# Reading a minibinder interface on a bacterial PH domain-containing protein

A tryptophan on one of the target's helices offers a broad aromatic face to an approaching binder. The target is a bacterial PH domain-containing protein, and our minibinder has 63 residues.

Target sequence: MPRNSSRLRLTPSPARLFFSRLWREGGGLILLLPALWLLPGMDPAGWIRWIIPVFAGYSVLISIGLRARVQRMALWLESDYLVNAPGTLRERRLALELLDASAGFSQDLPGRLLGSHRLRLKDGRWLRLDSCGFSAEQIRQLDQALKARQPFQ

Starting binder: SKEEKKEFVKFFTKLMKIQFLKEYFLIKLTSDDINAEDRLKDAYEEKAIQFKVFEKFAKPLLN

Folding the sequences together gives this model.
Amino acid sequence: MPRNSSRLRLTPSPARLFFSRLWREGGGLILLLPALWLLPGMDPAGWIRWIIPVFAGYSVLISIGLRARVQRMALWLESDYLVNAPGTLRERRLALELLDASAGFSQDLPGRLLGSHRLRLKDGRWLRLDSCGFSAEQIRQLDQALKARQPFQ
Amino acid sequence: SKEEKKEFVKFFTKLMKIQFLKEYFLIKLTSDDINAEDRLKDAYEEKAIQFKVFEKFAKPLLN
């Protein structure tokens, strides 16, 4: 049964977005620094004392503009359009007839590192959307909703 | 301490630069996406704001 099945509105969880970015921007780098101890000039004791301040610093920096990023990442699937960043200056309406919906909402290796997924256009080009902060269920919902709208071919 | 704060500022600045270079490189690897230029612009704007905020807190510690 369609649940107003032509529509799906996705917004990333601010908390999930915050922690995912914290790990990508701060945590991954600080956790990799012990491996750099094998390189000349690196002080392992110095690394340890910076863990908490680095996470604190990035927490502050990531909090700046978090709300705006949540708004820019929002995706509204309507009858004939997929709308990205609705209600913002970056709003983009993509006609679903221009999409190769059989490709769904897929992720490649750069996307795993950036936290993004991509849509395939019928002309063979890709549109990349930030997906950091969406749950796996939200991503599955959009992927399935796009595939369900494509006529069989 | 004052010396630890100066050392942290240098260290954190290096981390911010490395993180920006990583993001820049990854966006360039996906430059054939139709919105790659817009994504690069967004990354630049966000990092510029982050650097300005950090610079305000760090500048007194470097003098």
């Amino acid at each position: 049964m369609p649940r107003n099945s032509s529509r799906l509105r996705l917004t990333p969880s601010p908390a999930r977005l915050f922690f995912s970015r914290l790990w990508r921007e701060g945590g991954g780098l600080i956790l990799l620094l012990p491996a750099l101890w094998l390189l000349p000039g690196m002080d392992p004791a110095g690394w340890i004392r910076w863990i908490i301040p680095v996470f604190a610093g990035y927490s502050v920096l990531i909090s700046i503009g978090l709300r705006a990023r949540v708004q820019r990442m929002a995706l509204w699937l309507e009858s004939d359009y997929l709308v990205n960043a609705p209600g913002t200056l970056r709003e983009r309406r993509l006609a679903l007839e221009l999409l190769d919906a059989s490709a769904g909402f897929s992720q490649d290796l750069p996307g795993r590192l950036l936290g993004s997924h991509r849509l395939r256009l019928k002309d063979g080009r890709w549109l990349r959307l930030d997906s950091c902060g969406f749950s796996a269920e939200q991503i599955r919902q959009l992927d399935q909703a796009l595939k369900a709208r494509q006529p069989f071919q | 301490s004052k010396e630890e704060k100066k050392e942290f500022v240098k260290f954190f600045t290096k981390l911010m630069k490395i993180q920006f270079l990583k993001e820049y490189f990854l966006i360039k690897l996906t430059s054939d996406d139709i919105n790659a230029e817009d994504r690069l612009k967004d990354a630049y704007e966000e990092k510029a704001i982050q650097f300005k905020v950090f610079e305000k807190f760090a500048k007194p510690l470097l003098n």

Every structure here is a computed model of the complex, and every binding outcome is a prediction, not a measurement.

That tryptophan is the target's Trp50. Binder positions up to 30 discussed below lie in helix 1, positions 33 to 35 in a loop, and later ones in helix 2. Each mutant is built on the working design, the best so far, and replaces it only if predicted to bind better.

## 1. F12Y, D33E, D42N

F12Y, D33E and D42N on the binder: predicted binding falls relative to the working design. Binder Tyr12 keeps phenylalanine's packing and adds backbone hydrogen bonds to target Gly57 and Tyr58. However, binder Glu33 approaches the like-charged target Asp108, and neutral Asn42 gives up the salt bridge to target Arg90. Either could outweigh the new bonds.

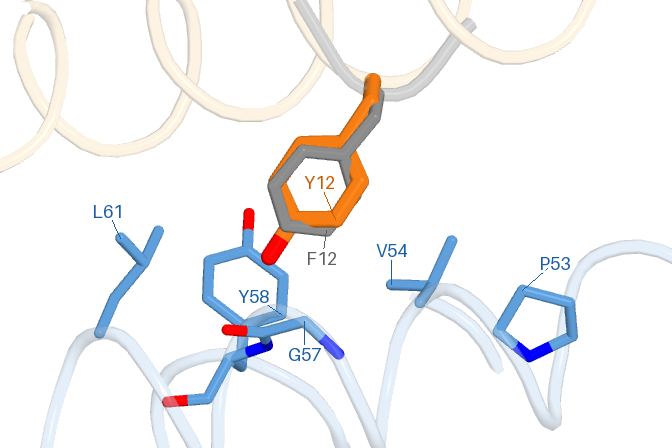
F12Y near target Val54, Gly57, Tyr58 and Leu61, with the old side chain gray, the new one orange and target residues blue. Only one of the repeated predictions is pictured each time, with dashes for its possible hydrogen bonds; the text follows the consensus of the predictions, so the two can differ.

## 2. F12W, I18M, Q50W

Swapped into the working design, F12W, I18M and Q50W leave predicted binding about the same. The binder's new Trp50 spreads across target Arg21, Glu25, Tyr58 and Ile62, and its Met18 reaches target Leu32. Meanwhile, binder positions 12 and 16 lose target Leu61, so gains and losses may cancel.

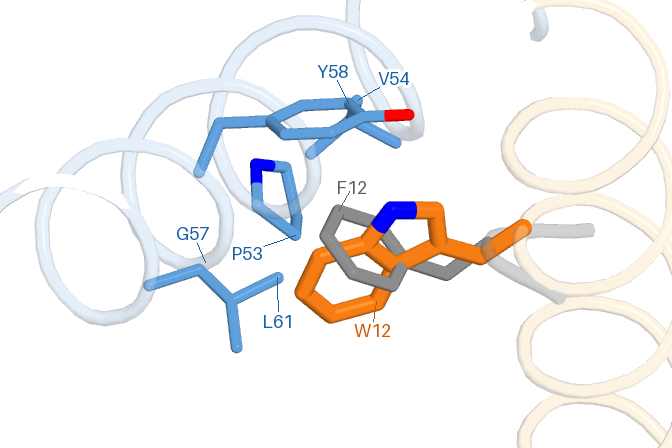
F12W beside target Val54, Gly57, Tyr58 and Leu61.

## 3. F12L, E23Q, T30D

According to the prediction, the F12L, E23Q, T30D mutant binds far worse than the working design. Of the target residues that binder Phe12 covers, leucine retains only Val54. Binder Asp30 pairs with target Arg118 and Arg128, but loses Pro110 and nears acidic Asp108. New salt bridges apparently fail to compensate for thinner packing.

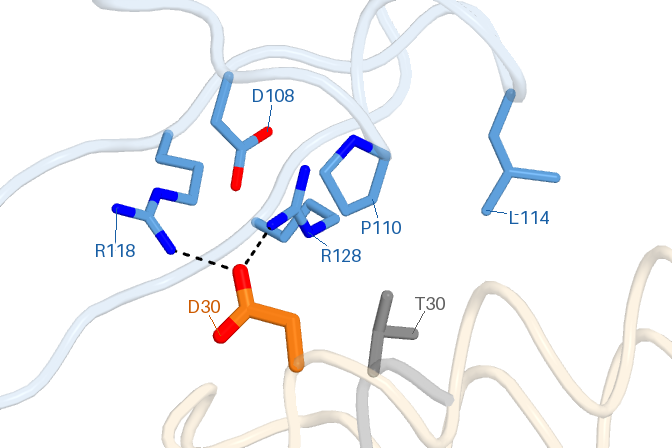
T30D among target Asp108, Pro110, Arg118 and Arg128.

## 4. D38W, D42Y, E46Y

With D38W, D42Y and E46Y, predicted binding drops sharply. The original helix 2 carboxylates form salt bridges with target Arg92, Arg90, Arg21 and Arg69. The aromatic replacements lean against arginines but cannot balance their charge, a likely reason for the loss.

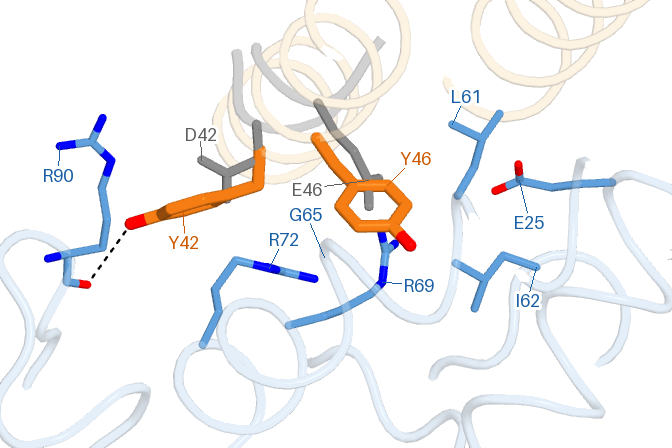
E46Y and D42Y near target Arg69, Arg72 and Arg90.

## 5. F8D, F11L, I18M

Introducing F8D, F11L and I18M impairs modelled binding. Binder Asp8 gains a salt bridge to target Arg49 but abandons Pro53 and Val54, while binder Leu11 also loses target Val54. This nonpolar patch probably needs more cover than the smaller side chains give.

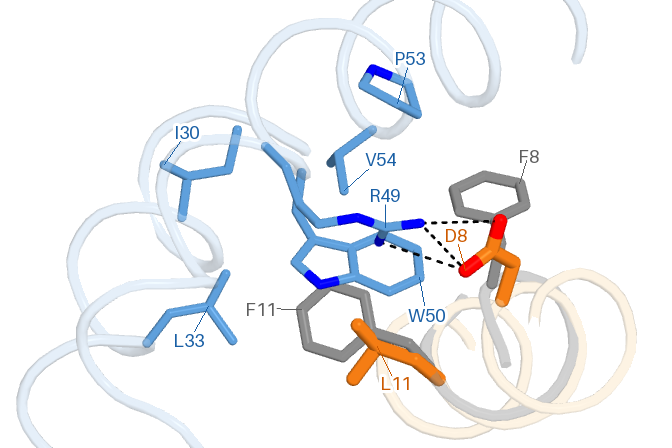
F11L and F8D beside target Arg49, Trp50, Pro53 and Val54.

## 6. E23D, I27K, E46Q

The E23D, I27K, E46Q mutant is predicted to bind worse than the working design. Binder Asp23 only grazes target Leu114, while Lys27 settles against it. Binder Gln46 preserves glutamate's shape, but trades salt bridges with target Arg21 and Arg69 for a hydrogen bond to Arg69. Charge seems to matter here.

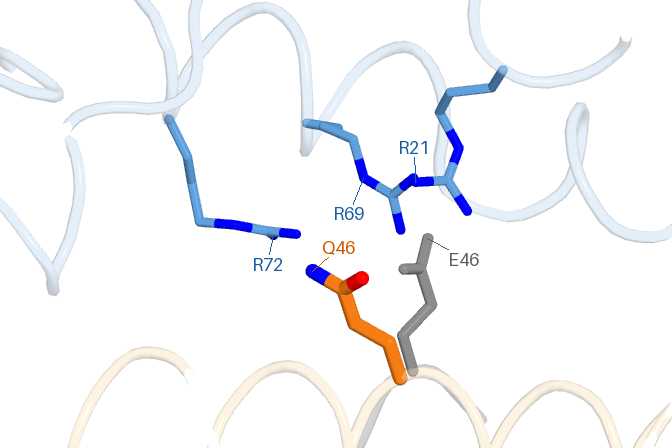
E46Q facing target Arg21, Arg69 and Arg72.

## 7. E23L, I34D, R39W

E23L, I34D and R39W on the binder: computed binding falls steeply. Binder Trp39 packs widely around target Arg128 and removes a like-charge pairing. In the loop, binder Asp34 bridges to target Arg125 but loses isoleucine's packing against Leu121 and Leu127. Giving up that hydrophobic anchor may be the larger effect.

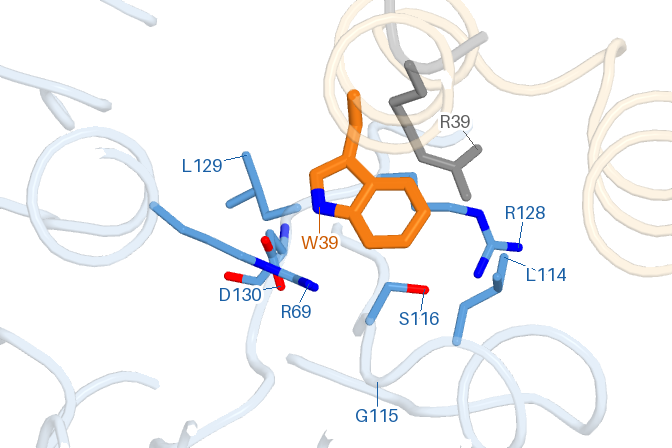
R39W against target Leu114, Ser116, Arg128, Leu129 and Asp130.

## 8. E7R, I27K, E46R

Placed in the working design, E7R, I27K and E46R severely impair predicted binding. Binder Arg7 forfeits the salt bridge to target Arg49, and binder Arg46 puts positive charge beside target Arg69. Reversing charges opposite these arginines plausibly turns attraction into repulsion.

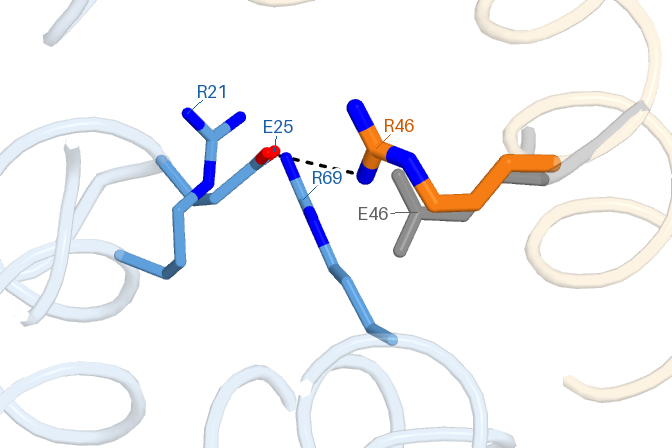
E46R near target Arg21, Glu25 and Arg69.

## 9. F11I, T30S, Y44L

By prediction, the F11I, T30S, Y44L mutant binds much like the working design. Binder Ile11 keeps target Trp50 but loses Val54, binder Ser30 scarcely reaches the target, and position 44 stays out of contact. New packing by binder Leu15 and Ile18 on target Leu32 may compensate.

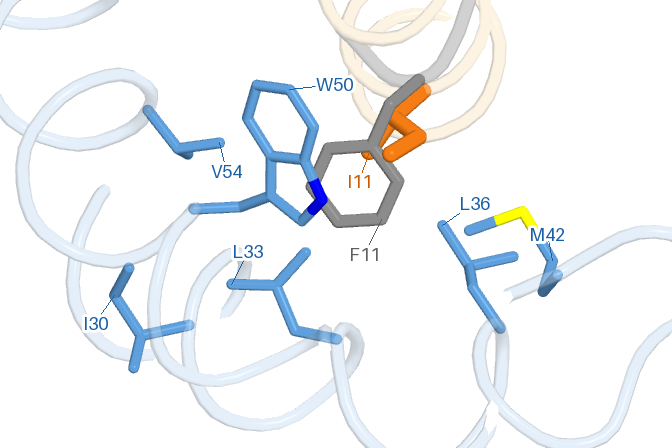
F11I beside target Trp50 and Val54.

## 10. F11Y, F12M, L15F

With F11Y, F12M and L15F, predicted binding rises, and this mutant becomes the working design. Binder Tyr11 packs against target Gly46, Trp47 and Trp50 and hydrogen-bonds to Asp43. Binder Phe15 covers target Gly26, Leu29, Trp47, Val54 and Tyr58, while flexible Met12 preserves its predecessor's contacts. Recruiting target Trp47 looks valuable, although no single change can be credited.

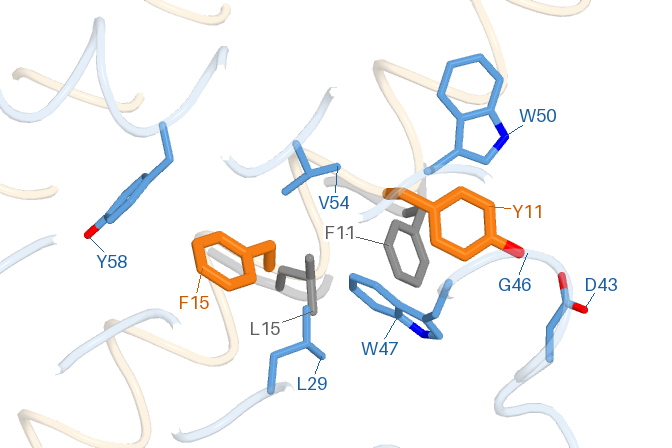
L15F and F11Y around target Leu29, Asp43, Trp47, Trp50 and Val54.

## 11. F15R, D42E, E46P

Swapping in F15R, D42E and E46P greatly weakens predicted binding. No reliable bound arrangement emerges, so we have only general chemistry. Binder Arg15 would bring charge into a hydrophobic site, and Pro46 would remove a carboxylate and could distort helix 2.

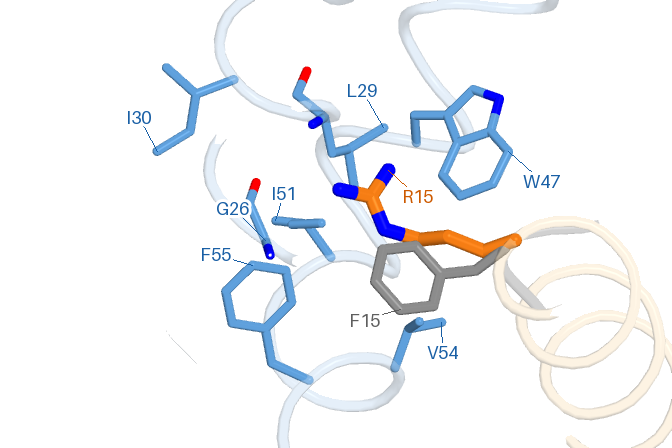
F15R laid onto the earlier design's pose, near target Leu29, Trp47 and Val54.

## 12. M12D, F15R, E45R

The M12D, F15R, E45R mutant is expected to bind far worse than the working design. Again the model cannot place the binder with confidence. Binder positions 12 and 15 would carry charges onto nonpolar surface, while binder Arg45 replaces a salt-bridge partner of target Arg90.

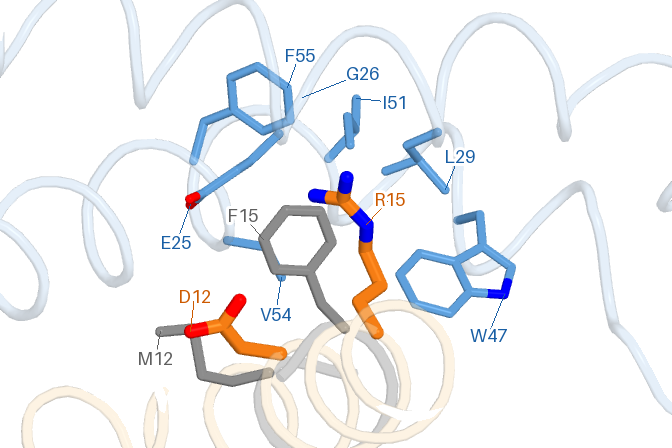
F15R and M12D laid onto the earlier design's pose, near target Leu29, Trp47 and Val54.

## 13. Y11L, E46A, Q50N

Y11L, E46A and Q50N on the binder: predicted binding is much lower. Binder Leu11 loses target Asp43 and Trp47, Ala46 leaves both target arginine partners behind, and the shorter Asn50 hardly reaches target Leu61. Both helices lose contacts, so the cost is probably shared.

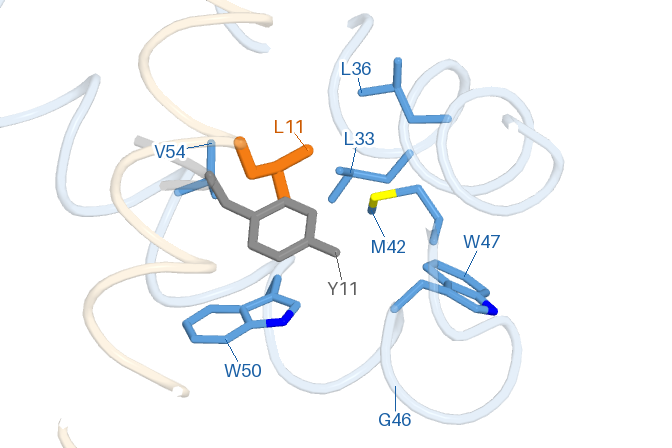
Y11L near target Gly46, Trp47, Trp50 and Val54.

## 14. Q19H, N35M, F54L

Introducing Q19H, N35M and F54L weakens computed binding. Binder His19 and Met35 still pack, but lose hydrogen bonds to the backbone of target Glu25 and Arg128, respectively. The original amides seem well suited to those backbone groups. Binder Leu54 also loses touch with target Leu61.

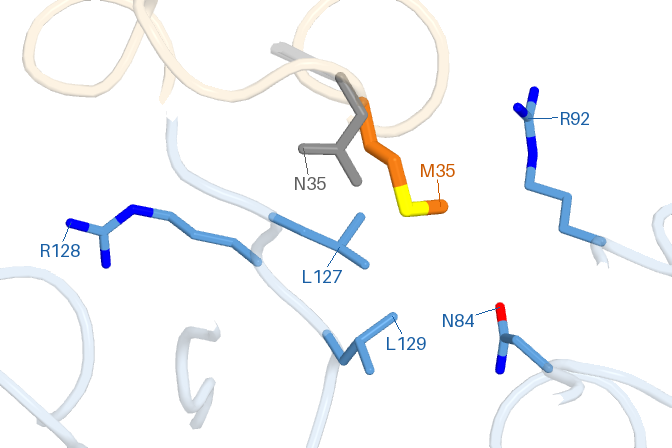
N35M beside target Leu127 and Arg128.

## 15. M16L, A43F, K56D

According to the prediction, the M16L, A43F, K56D mutant binds better than the working design, and it takes over that role. Binder Leu16 packs on target Tyr58 and Leu61 just as methionine does, and binder positions 43 and 56 make no lasting target contact. The contacts do not explain this gain.

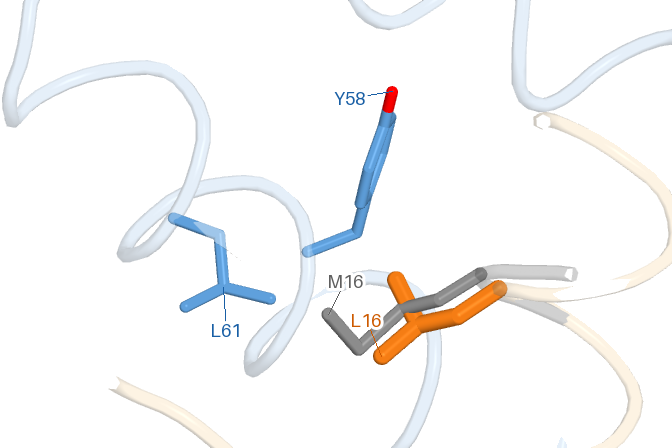
M16L against target Tyr58 and Leu61.

## 16. V9A, F15I, K22I

With V9A, F15I and K22I, modelled binding drops sharply. Binder Ile15 touches target Leu33 and Val54 but loses Gly26, Leu29, Trp47 and Tyr58, suggesting that it cannot fill the ring's space. Binder Ile22 also lacks lysine's hydrogen bond to the backbone of target Arg24.

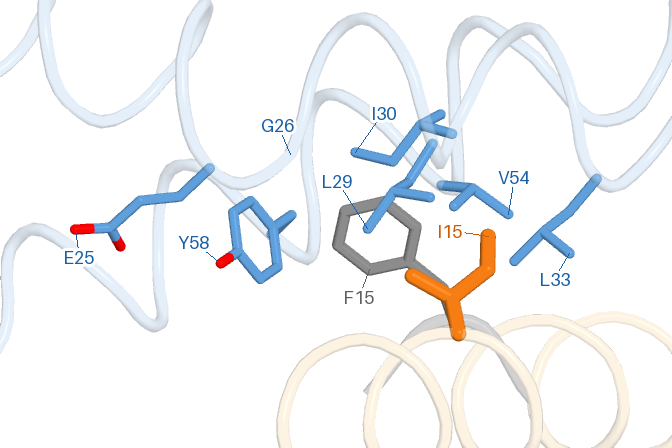
F15I among target Gly26, Leu29, Leu33, Val54 and Tyr58.

## 17. Y11V, M12L, I49V

Placed in the working design, Y11V, M12L and I49V impair predicted binding. Binder Val11 still touches both target tryptophans but has no hydroxyl for target Asp43. Binder Leu12 only brushes the target surface that methionine covers, while position 49 remains marginal. Looser helix 1 packing is a plausible cause.

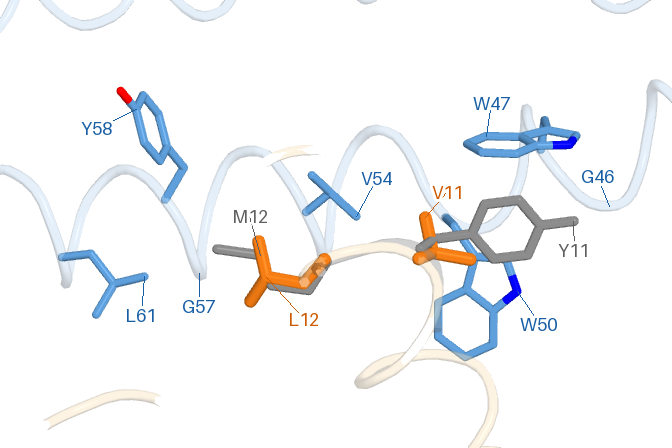
Y11V and M12L along target Trp47, Trp50, Val54 and Tyr58.

## 18. D33V, N35Q, R39D

The D33V, N35Q, R39D mutant is predicted to bind worse than the working design. Binder Val33 loses target Trp126 and the salt bridge to Arg128. Binder Gln35 adds a hydrogen bond to target Arg92 but loses Leu127. Binder Asp39, despite its complementary charge, finds no steady partner. The loop's hold appears to loosen.

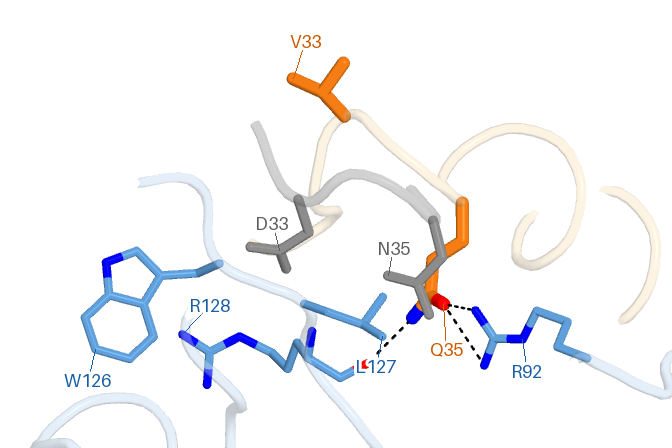
N35Q and D33V near target Arg92, Trp126, Leu127 and Arg128.

## What the target wants from a binder

The best design is mutant 15, which carries F11Y, F12M, L15F, M16L, A43F and K56D. It is predicted to bind far better than the start, with a confidently modelled interface.

Final binder: SKEEKKEFVKYMTKFLKIQFLKEYFLIKLTSDDINAEDRLKDFYEEKAIQFKVFEDFAKPLLN

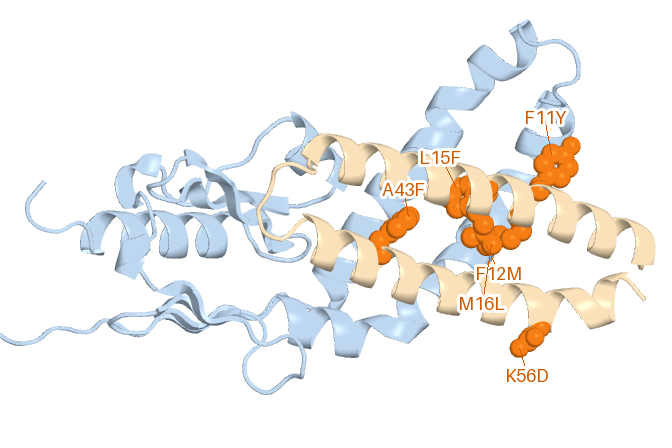
The final complex, with the target pale blue, the binder pale orange and side chains that differ from the start as orange spheres.

On binder helix 1, the predictions favor Phe8, Tyr11 and Phe15 against the hydrophobic surface around target Trp47, Trp50 and Val54, with the tyrosine hydroxyl reaching target Asp43. Binder Met12 and Leu16 extend that cover along target Tyr58.

In the binder loop, they favor short, acidic Asp33 by target Arg128, hydrophobic Ile34 against target Leu121 and Leu127, and an amide, Asn35, bonded to the target backbone. They also favor carboxylates at binder positions 7, 38, 42, 45 and 46, facing target arginines. Every mutant that replaces Glu46 is predicted to bind worse.

The predictions argue against charges on the hydrophobic patches, leucine at binder position 12, shrinking Phe15, and neutralizing or reversing the carboxylates. Because the changes always come in groups, each of these preferences remains an inference.